The target was a bacterial winged helix DNA-binding protein.

Target sequence: MNRAVFRRLAERGFGDVDVASRHIFPHLRPGGTRLTEIAERADLTKQAVGYLVDALESRGYVERVPDPTDRRAKLVRWTERGLEQDRIAMESFADTERRWAEALGPGEVAKLREVLERLADYLEEQTQGARGR

Starting minibinder sequence: GISIEEVLEVIKKAKSYLDYREEIREQKAKEKGFSKEEKAELAALVASAFLGILLDMLDSLIEKTDSEEIKKEAAEAGLDPALYVLKKLAELQ

Folding the sequences together gives this model.
């Protein structure tokens, strides 16, 4: 799984994306995300997240910007280069599903995806309800 | 070992990841003035990535917990460990 994504990225000129992306990219909102929120969602210390973000920032995939609502806080957000590699990663994930359909039969993968999508929707409903309590 | 609660949490995180990507994609499509057809193509791309994202995150969980029992059971079934876990969960539905 991961090897296919990294191979595709390397072929397209993004070979310096690494394991750090796994802990950071899933948590980035369009406008940016605070280091503390990334740390909480990734189940890592703020110090560990800072180190990983430093690596990604040095490679041009993310940037730190001041939070407009609190100038002492920083937001981590996508750069344009980061968004381009993200699109390529999405293509690789979609290709993985297609390859599994070829290997197992398109009906089997479609059933699995449908069940998991329903479960994901159910779990999201429970989270929204928990917030409203 | 890996508990069902941990797998469910991964599913929630994968859904959140997908939702953020859809939001970013929609914003970028508005900025560039994409046609209805171009917007549909991008939506289909993100929607078709869900299983791949979920498998990637489950691989990370299995590695983090060093779950040899799951790896052994998956090998006996001829399946990748992450796919094995998802198929087992889907069977309970």
């Amino acid at each position: 799984m991961n090897r296919a994504v990294f191979r595709r990225l390397a072929e397209r000129g993004f070979g310096d994306v690494d394991v750090a992306s796994r802990h950071i990219f899933p948590h980035l909102r369009p406008g940016g995300t605070r280091l503390t929120e990334i740390a909480e969602r990734a189940d890592l210390t703020k110090q560990a997240v800072g180190y990983l973000v430093d690596a990604l920032e040095s490679r041009g995939y993310v940037e730190r910007v001041p939070d407009p609502t609190d100038r002492r806080a920083k937001l981590v957000r996508w750069t344009e280069r980061g968004l381009e590699q993200d699109r390529i990663a999405m293509e690789s994930f979609a290709d993985t599903e297609r390859r599994w359909a070829e290997a197992l039969g398109p009906g089997e993968v479609a059933k699995l995806r449908e069940v998991l999508e329903r479960l994901a929707d159910y779990l999201e409903e429970q989270t929204q309800g928990a917030r409203g309590r | 070992g890996i508990s069902i609660e941990e797998v469910l949490e991964v599913i929630k995180k994968a859904k959140s990841y997908l939702d953020y990507r859809e939001e970013i994609r929609e914003q970028k499509a508005k900025e560039k003035g994409f046609s209805k057809e171009e917007k549909a193509e991008l939506a289909a791309l993100v929607a078709s990535a869900f299983l791949g994202i979920l498998l990637d995150m489950l691989d990370s969980l299995i590695e983090k917990t060093d779950s040899e029992e799951i790896k052994k059971e998956a090998a006996e079934a001829g399946l990748d460990p992450a796919l094995y876990v998802l198929k087992k969960l889907a069977e309970l539905q």

All structures and binding outcomes described here came from computational prediction, and none was measured.

The first design carried K12L+Y17F, both in helix 1 of the binder. K12 had rested against target L123, and Y17 against target P26. Predicted binding was essentially unchanged, and the starting design remained the parent sequence. L12 kept the contact with L123 and reached target E124, while F17 kept P26 and added target M90. Each new side chain preserved a nonpolar part of the old one, an aliphatic stem in one case and an aromatic ring in the other, which may explain why the pair was tolerated.

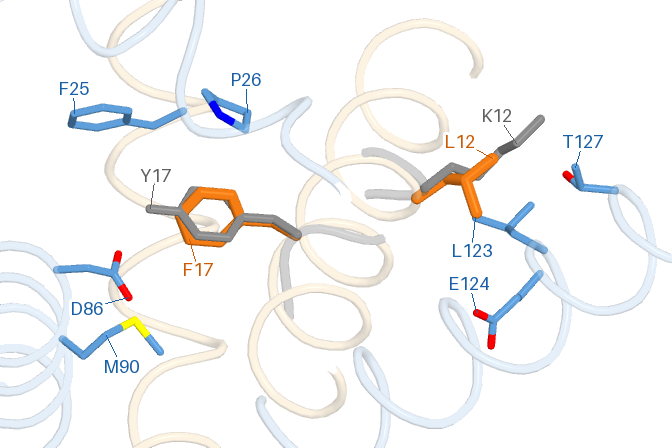
Y17F and K12L are shown with target F25, P26, D86, M90, L123, E124 and T127, with old side chains in gray, new ones in orange and target residues in blue. In every panel, a dashed line is a polar contact in that particular model; the text goes by what most predictions agree on, which may be fewer bonds.

D56W, in helix 2, replaced an aspartate that formed a salt bridge with target R22 and touched target M1 and F93. The modelled interface deteriorated, and the mutation was dropped. The tryptophan hydrogen-bonded to target N2 and lay against N2, R22, P26 and F93, but it could not supply the salt bridge. Elsewhere, binder L55 gained target W100, while binder Y20 and L89 lost target H27 and L119. A broader contact surface apparently did not repay the loss of a charge pair and the accommodation of a bulky ring.

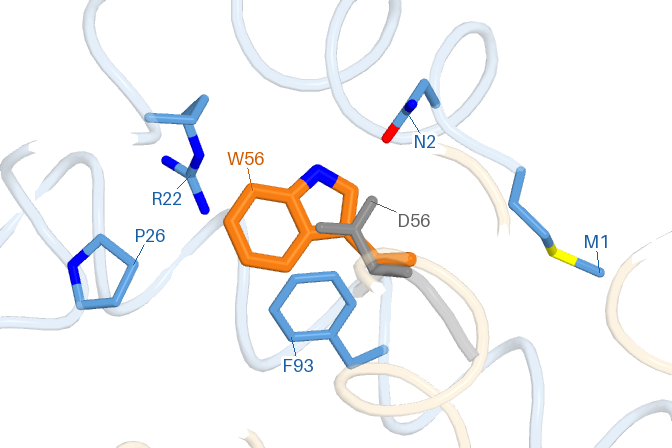
D56W is shown beside target M1, N2, R22, P26 and F93.

The next design was R21Y, in helix 1. The arginine had made a salt bridge with target D86, donated a hydrogen bond to the backbone of target F25, and packed against target W78, D86 and M90. Predicted binding was greatly improved, and this design became the parent sequence. Y21 gave up both polar interactions and lay against target D86, R87 and M90. Nearby, binder Y17, Y20 and K28 gained contacts with target D86, P30 and L83, respectively. A plausible reading is that a flat, rigid ring suited this stretch of target helix and let its neighbors settle, without the cost of partly burying a flexible, charged side chain.

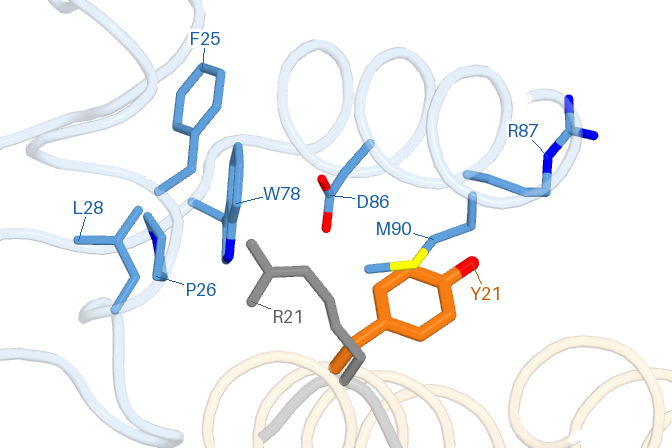
R21Y is shown among target F25, P26, L28, W78, D86, R87 and M90.

A49S added a hydroxyl to a helix 2 alanine that only grazed target M90, F93 and A94. By the score, the design was far inferior to the parent sequence, which was retained. The complex could not be modelled with confidence, so no new contacts could be assigned. One possible explanation is that the methyl group sat in a close, nonpolar space where a hydroxyl would shed water without finding a partner. Serine also favors helices less than alanine does.

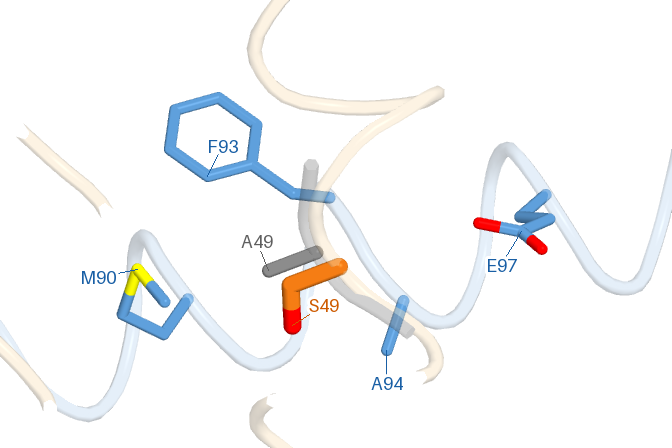
A49S is shown with target M90, F93, A94 and E97.

L8K+D56E altered both of the first two helices. Binder L8 had packed against target L119 and L123, and binder D56 paired with target R22 while touching F93. The combination was predicted to be very harmful and was discarded. K8 retained only L123, whereas E56 kept both the salt bridge and the F93 contact. Binder Y20 also lost its hydrogen bond to target R41. Placing a charge against two leucines seemed the likelier fault, although the longer acid could not be cleared, since neither mutation was tested alone.

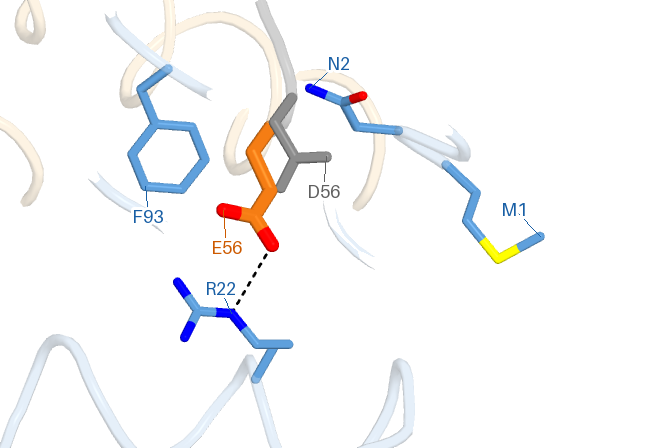
D56E is shown near target M1, N2, R22 and F93.

I11V+Y20N shortened two side chains in helix 1. I11 had touched target A120, while Y20 spread across target H27, R29, P30 and R41 and hydrogen-bonded to R41. The modelled interface improved, and the design, which still carried R21Y, became the new parent sequence. V11 contacted target L119 and L123 as well as A120. N20 stayed against R29 and formed a hydrogen bond to the backbone of target P26. The smaller residues may have let the helix seat more closely, with a short amide well suited to a backbone partner, but the gain could be credited only to the pair.

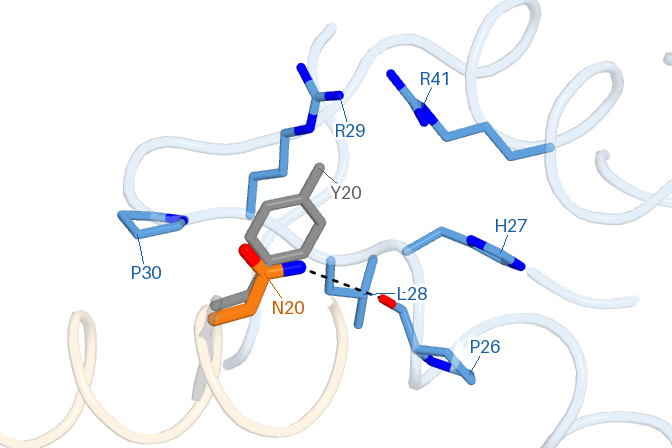
Y20N is shown alongside target P26, H27, L28, R29, P30 and R41.

D80E lengthened an acidic residue in a binder loop, where the aspartate lay against target W100. The mutation was predicted to be harmless but offered no advantage, and it was not carried forward. The glutamate touched the same tryptophan, suggesting that this contact did not depend on the exact reach of the side chain.

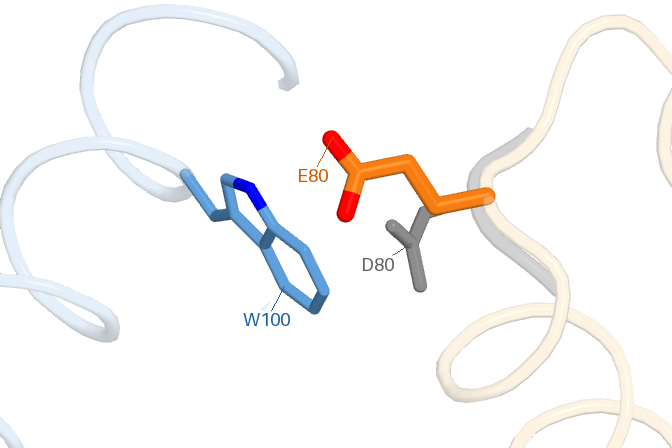
D80E is shown next to target W100.

S60D introduced a negative charge in helix 2, at a serine that had no consistent contact with the target in the parent sequence. Predicted binding stayed about level, and the serine was kept. D60 formed a salt bridge with target R22. Farther away, binder R25 took over from binder K28 in touching target L83 and hydrogen-bonded to its backbone. Because R22 already had a partner in binder D56, a second carboxylate may have had little to add.

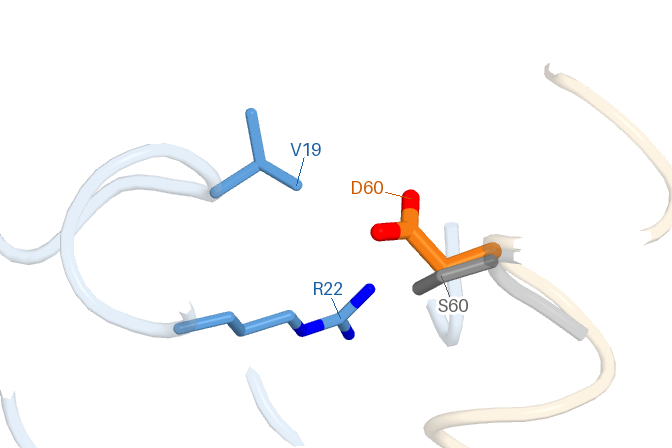
S60D is shown with target V19 and R22.

In helix 4, L83T replaced a binder leucine that packed against target W100. The design was inferior by the score and was set aside. The threonine scarcely reached the tryptophan. Although binder L51 gained target R113, binder V11, N20 and L54 lost their respective contacts with target L123, R29 and L116. A short, polar side chain branched close to the backbone was probably a poor cover for the indole ring, and the scattered losses suggested a small shift of the whole binder.

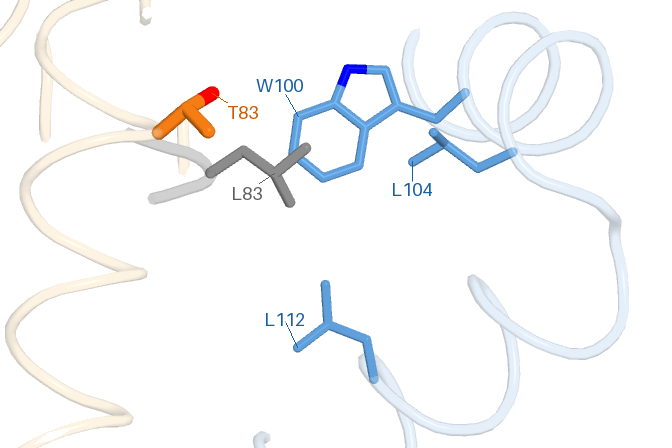
L83T is shown facing target W100, L104 and L112.

Y21M exchanged the helix 1 tyrosine, which lay against target D86, R87 and M90, for a flexible nonpolar chain. Predicted binding was reduced, so the tyrosine stayed. M21 touched target W78, L83, D86 and M90 but not R87. Binder Y17 lost target F25, while binder K15 gained a salt bridge with target D121, and binder R25 was no longer close to the like charge of target R87. Those electrostatic benefits were evidently insufficient. Both arginine and methionine had reached toward W78 and fared less well than tyrosine, which suggested that a ring lying along D86, R87 and M90 mattered more than simply removing the charge.

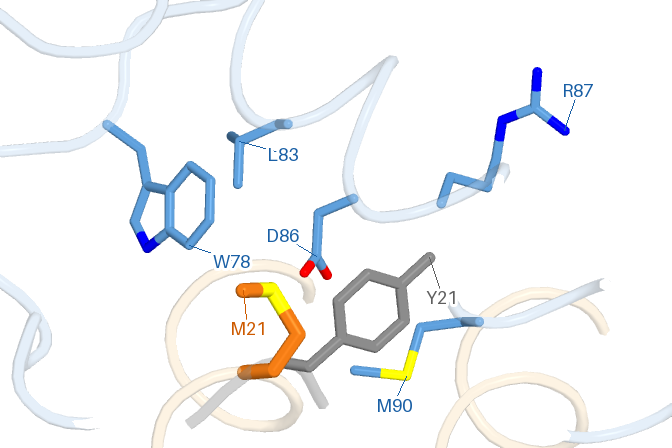
Y21M is shown among target W78, L83, D86, R87 and M90.

I24R+M57Q made two nonpolar positions polar. I24, in helix 1, had packed against target R29, P30 and L83, and M57, in helix 2, against target P26. The modelled interface deteriorated, and neither mutation was kept. R24 formed a salt bridge with target D86 and a hydrogen bond to the backbone of target L28, while touching P30, W78 and L83. Q57 only brushed target R22 and P26. Binder S60 gained a hydrogen bond to R22, but binder K28 lost target L83 and binder K32 lost its salt bridge with target E80. The new polar bonds seemingly failed to offset these losses and the weaker cover of P26, though the share of each mutation remained unknown.

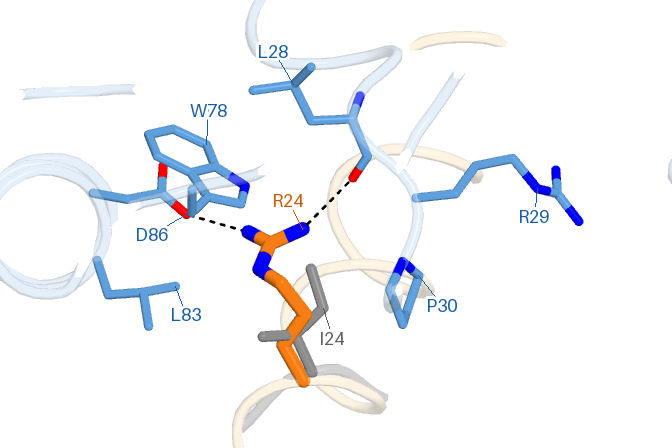
I24R is shown with target L28, R29, P30, W78, L83 and D86.

K87R exchanged one basic residue for another in helix 4, where the lysine lay against target L112. The score separated the design little from the parent sequence, which stayed in place. The arginine made only marginal contact with L112, so close packing at this position was probably a minor contribution.

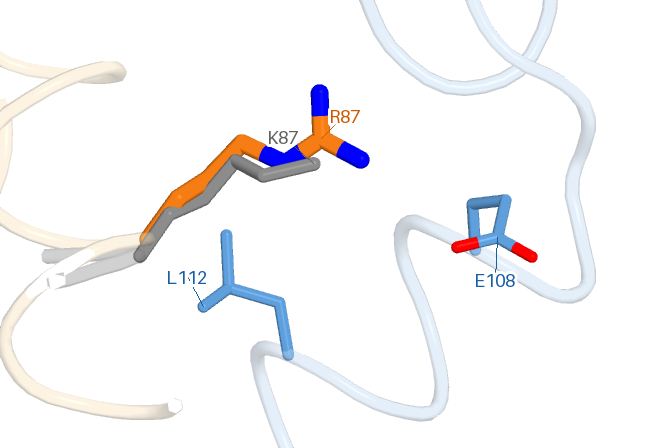
K87R is shown near target E108 and L112.

Y17E put an acid in place of a helix 1 tyrosine that, in the parent sequence, packed against target F25, P26, D86 and M90 and hydrogen-bonded to D86. Predicted binding fell sharply, and the design was rejected. E17 still touched P26 and M90 and found a salt bridge with target R22, but its charge sat close to that of D86. Binder N20 and M57 also lost target R29 and P26, respectively. Since phenylalanine had been tolerated here in an earlier pair of mutations, the missing ring and the charge repulsion were likelier causes than the missing hydroxyl.

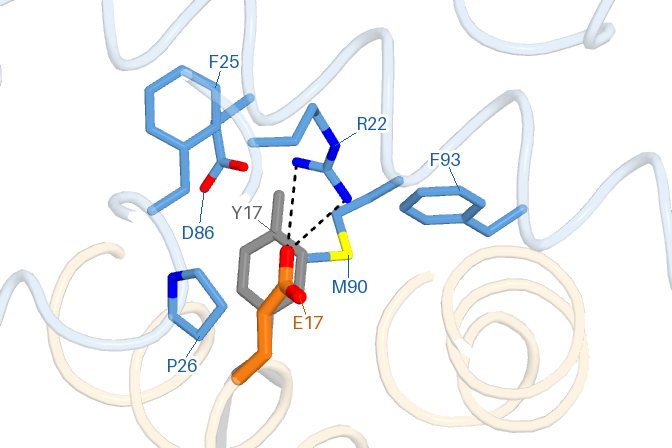
Y17E is shown among target R22, F25, P26, D86, M90 and F93.

L45D changed a helix 2 leucine that rested on target M90 and E91. The mutation was predicted to be harmful and was not adopted. The aspartate made no lasting contact with the target, and the salt bridge between binder D56 and target R22 also disappeared. A short carboxylate was presumably unable to cover the methionine and unwelcome beside the glutamate.

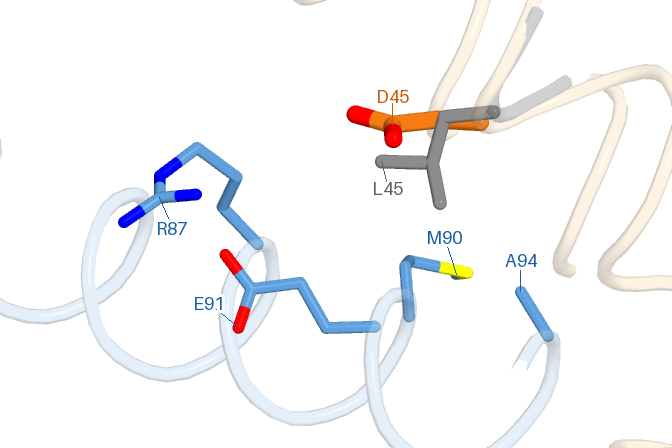
L45D is shown with target R87, M90, E91 and A94.

D80N removed the charge from the binder loop aspartate that touched target W100. Predicted binding was about the same, leaving the parent sequence unaltered. The asparagine kept the tryptophan contact, and binder D56 gained a hydrogen bond to the backbone of target N2. Together with D80E, this implied that the position required neither a negative charge nor one precise length.

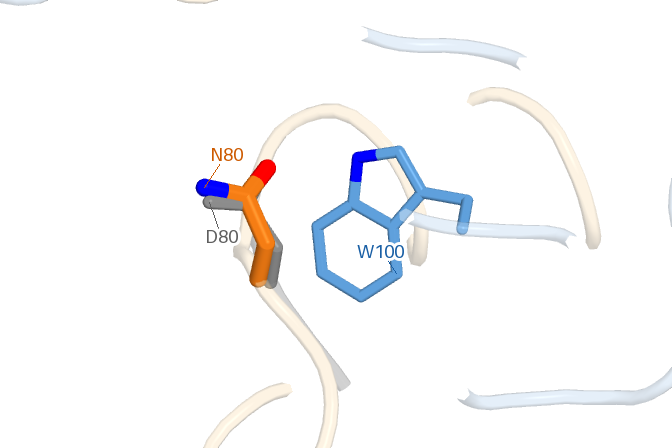
D80N is shown beside target W100.

L55M+D80L changed two binder residues near target W100. L55, in helix 2, had only skimmed target T96 and W100, while D80 lay against W100 from its loop. The modelled interface deteriorated severely, and the parent sequence was retained. M55 touched target M1 and W100, L80 kept W100, and binder L51 also reached it. Elsewhere, binder Y17 lost target F25, binder Q93 lost target L119, and the salt bridge from binder D56 to target R22 broke. Crowding around the tryptophan may have displaced the binder, or the loop may have needed a polar residue, but the paired mutations could not distinguish these explanations.

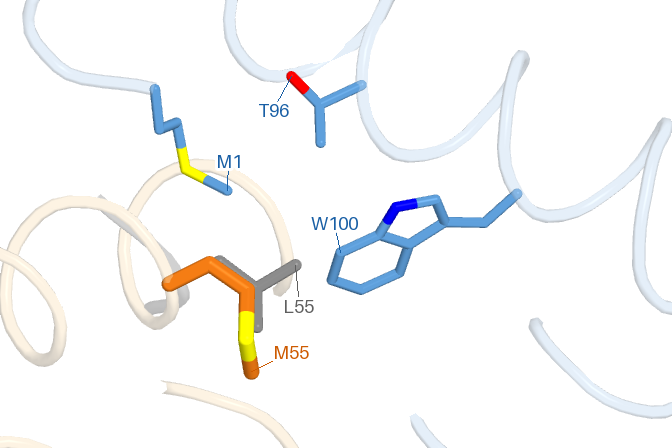
L55M is shown with target M1, T96 and W100.

The best design overall combined I11V+Y20N+R21Y. It was far superior to the starting design by the score, and its interface was predicted with confidence.

Final minibinder sequence: GISIEEVLEVVKKAKSYLDNYEEIREQKAKEKGFSKEEKAELAALVASAFLGILLDMLDSLIEKTDSEEIKKEAAEAGLDPALYVLKKLAELQ

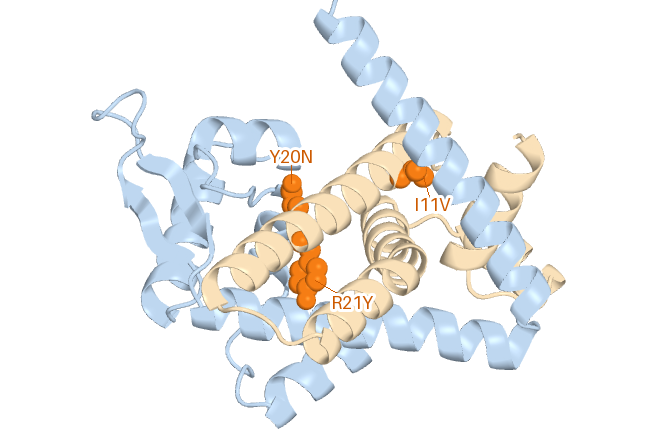
The final complex is shown with the target in pale blue, the binder in pale orange and the side chains that differ from the start as orange spheres.

Taken together, the predictions favored a largely nonpolar interface with a few well-placed polar bonds. The clearest preference was for aromatic rings at binder positions 17 and 21, the first against target F25, P26, D86 and M90 and the second along D86, R87 and M90. Valine at 11 and asparagine at 20 were favored as a pair, one fitting against target L119, A120 and L123 and the other bonding to the P26 backbone. The models also favored keeping alanine at 49, leucine at 45 against target M90, leucine at 83 against target W100, and aspartate at 56 opposite target R22. Evidence for nonpolar residues at binder positions 8, 24 and 57 came only from paired mutations. Binder F50, L51, I53, L54, L86, L89 and A90 completed the modelled nonpolar surface but were never varied.

Binder positions 60, 80 and 87 tolerated the polar substitutions tried, without predicted gain. The predictions disfavored acids beside target D86 or E91, small polar residues on nonpolar patches, a bulky ring at 56, and the combination of methionine at 55 with leucine at 80. None of the designs that gained a salt bridge was predicted to bind better, whereas the largest predicted gain came from giving one up for a well-fitted aromatic ring.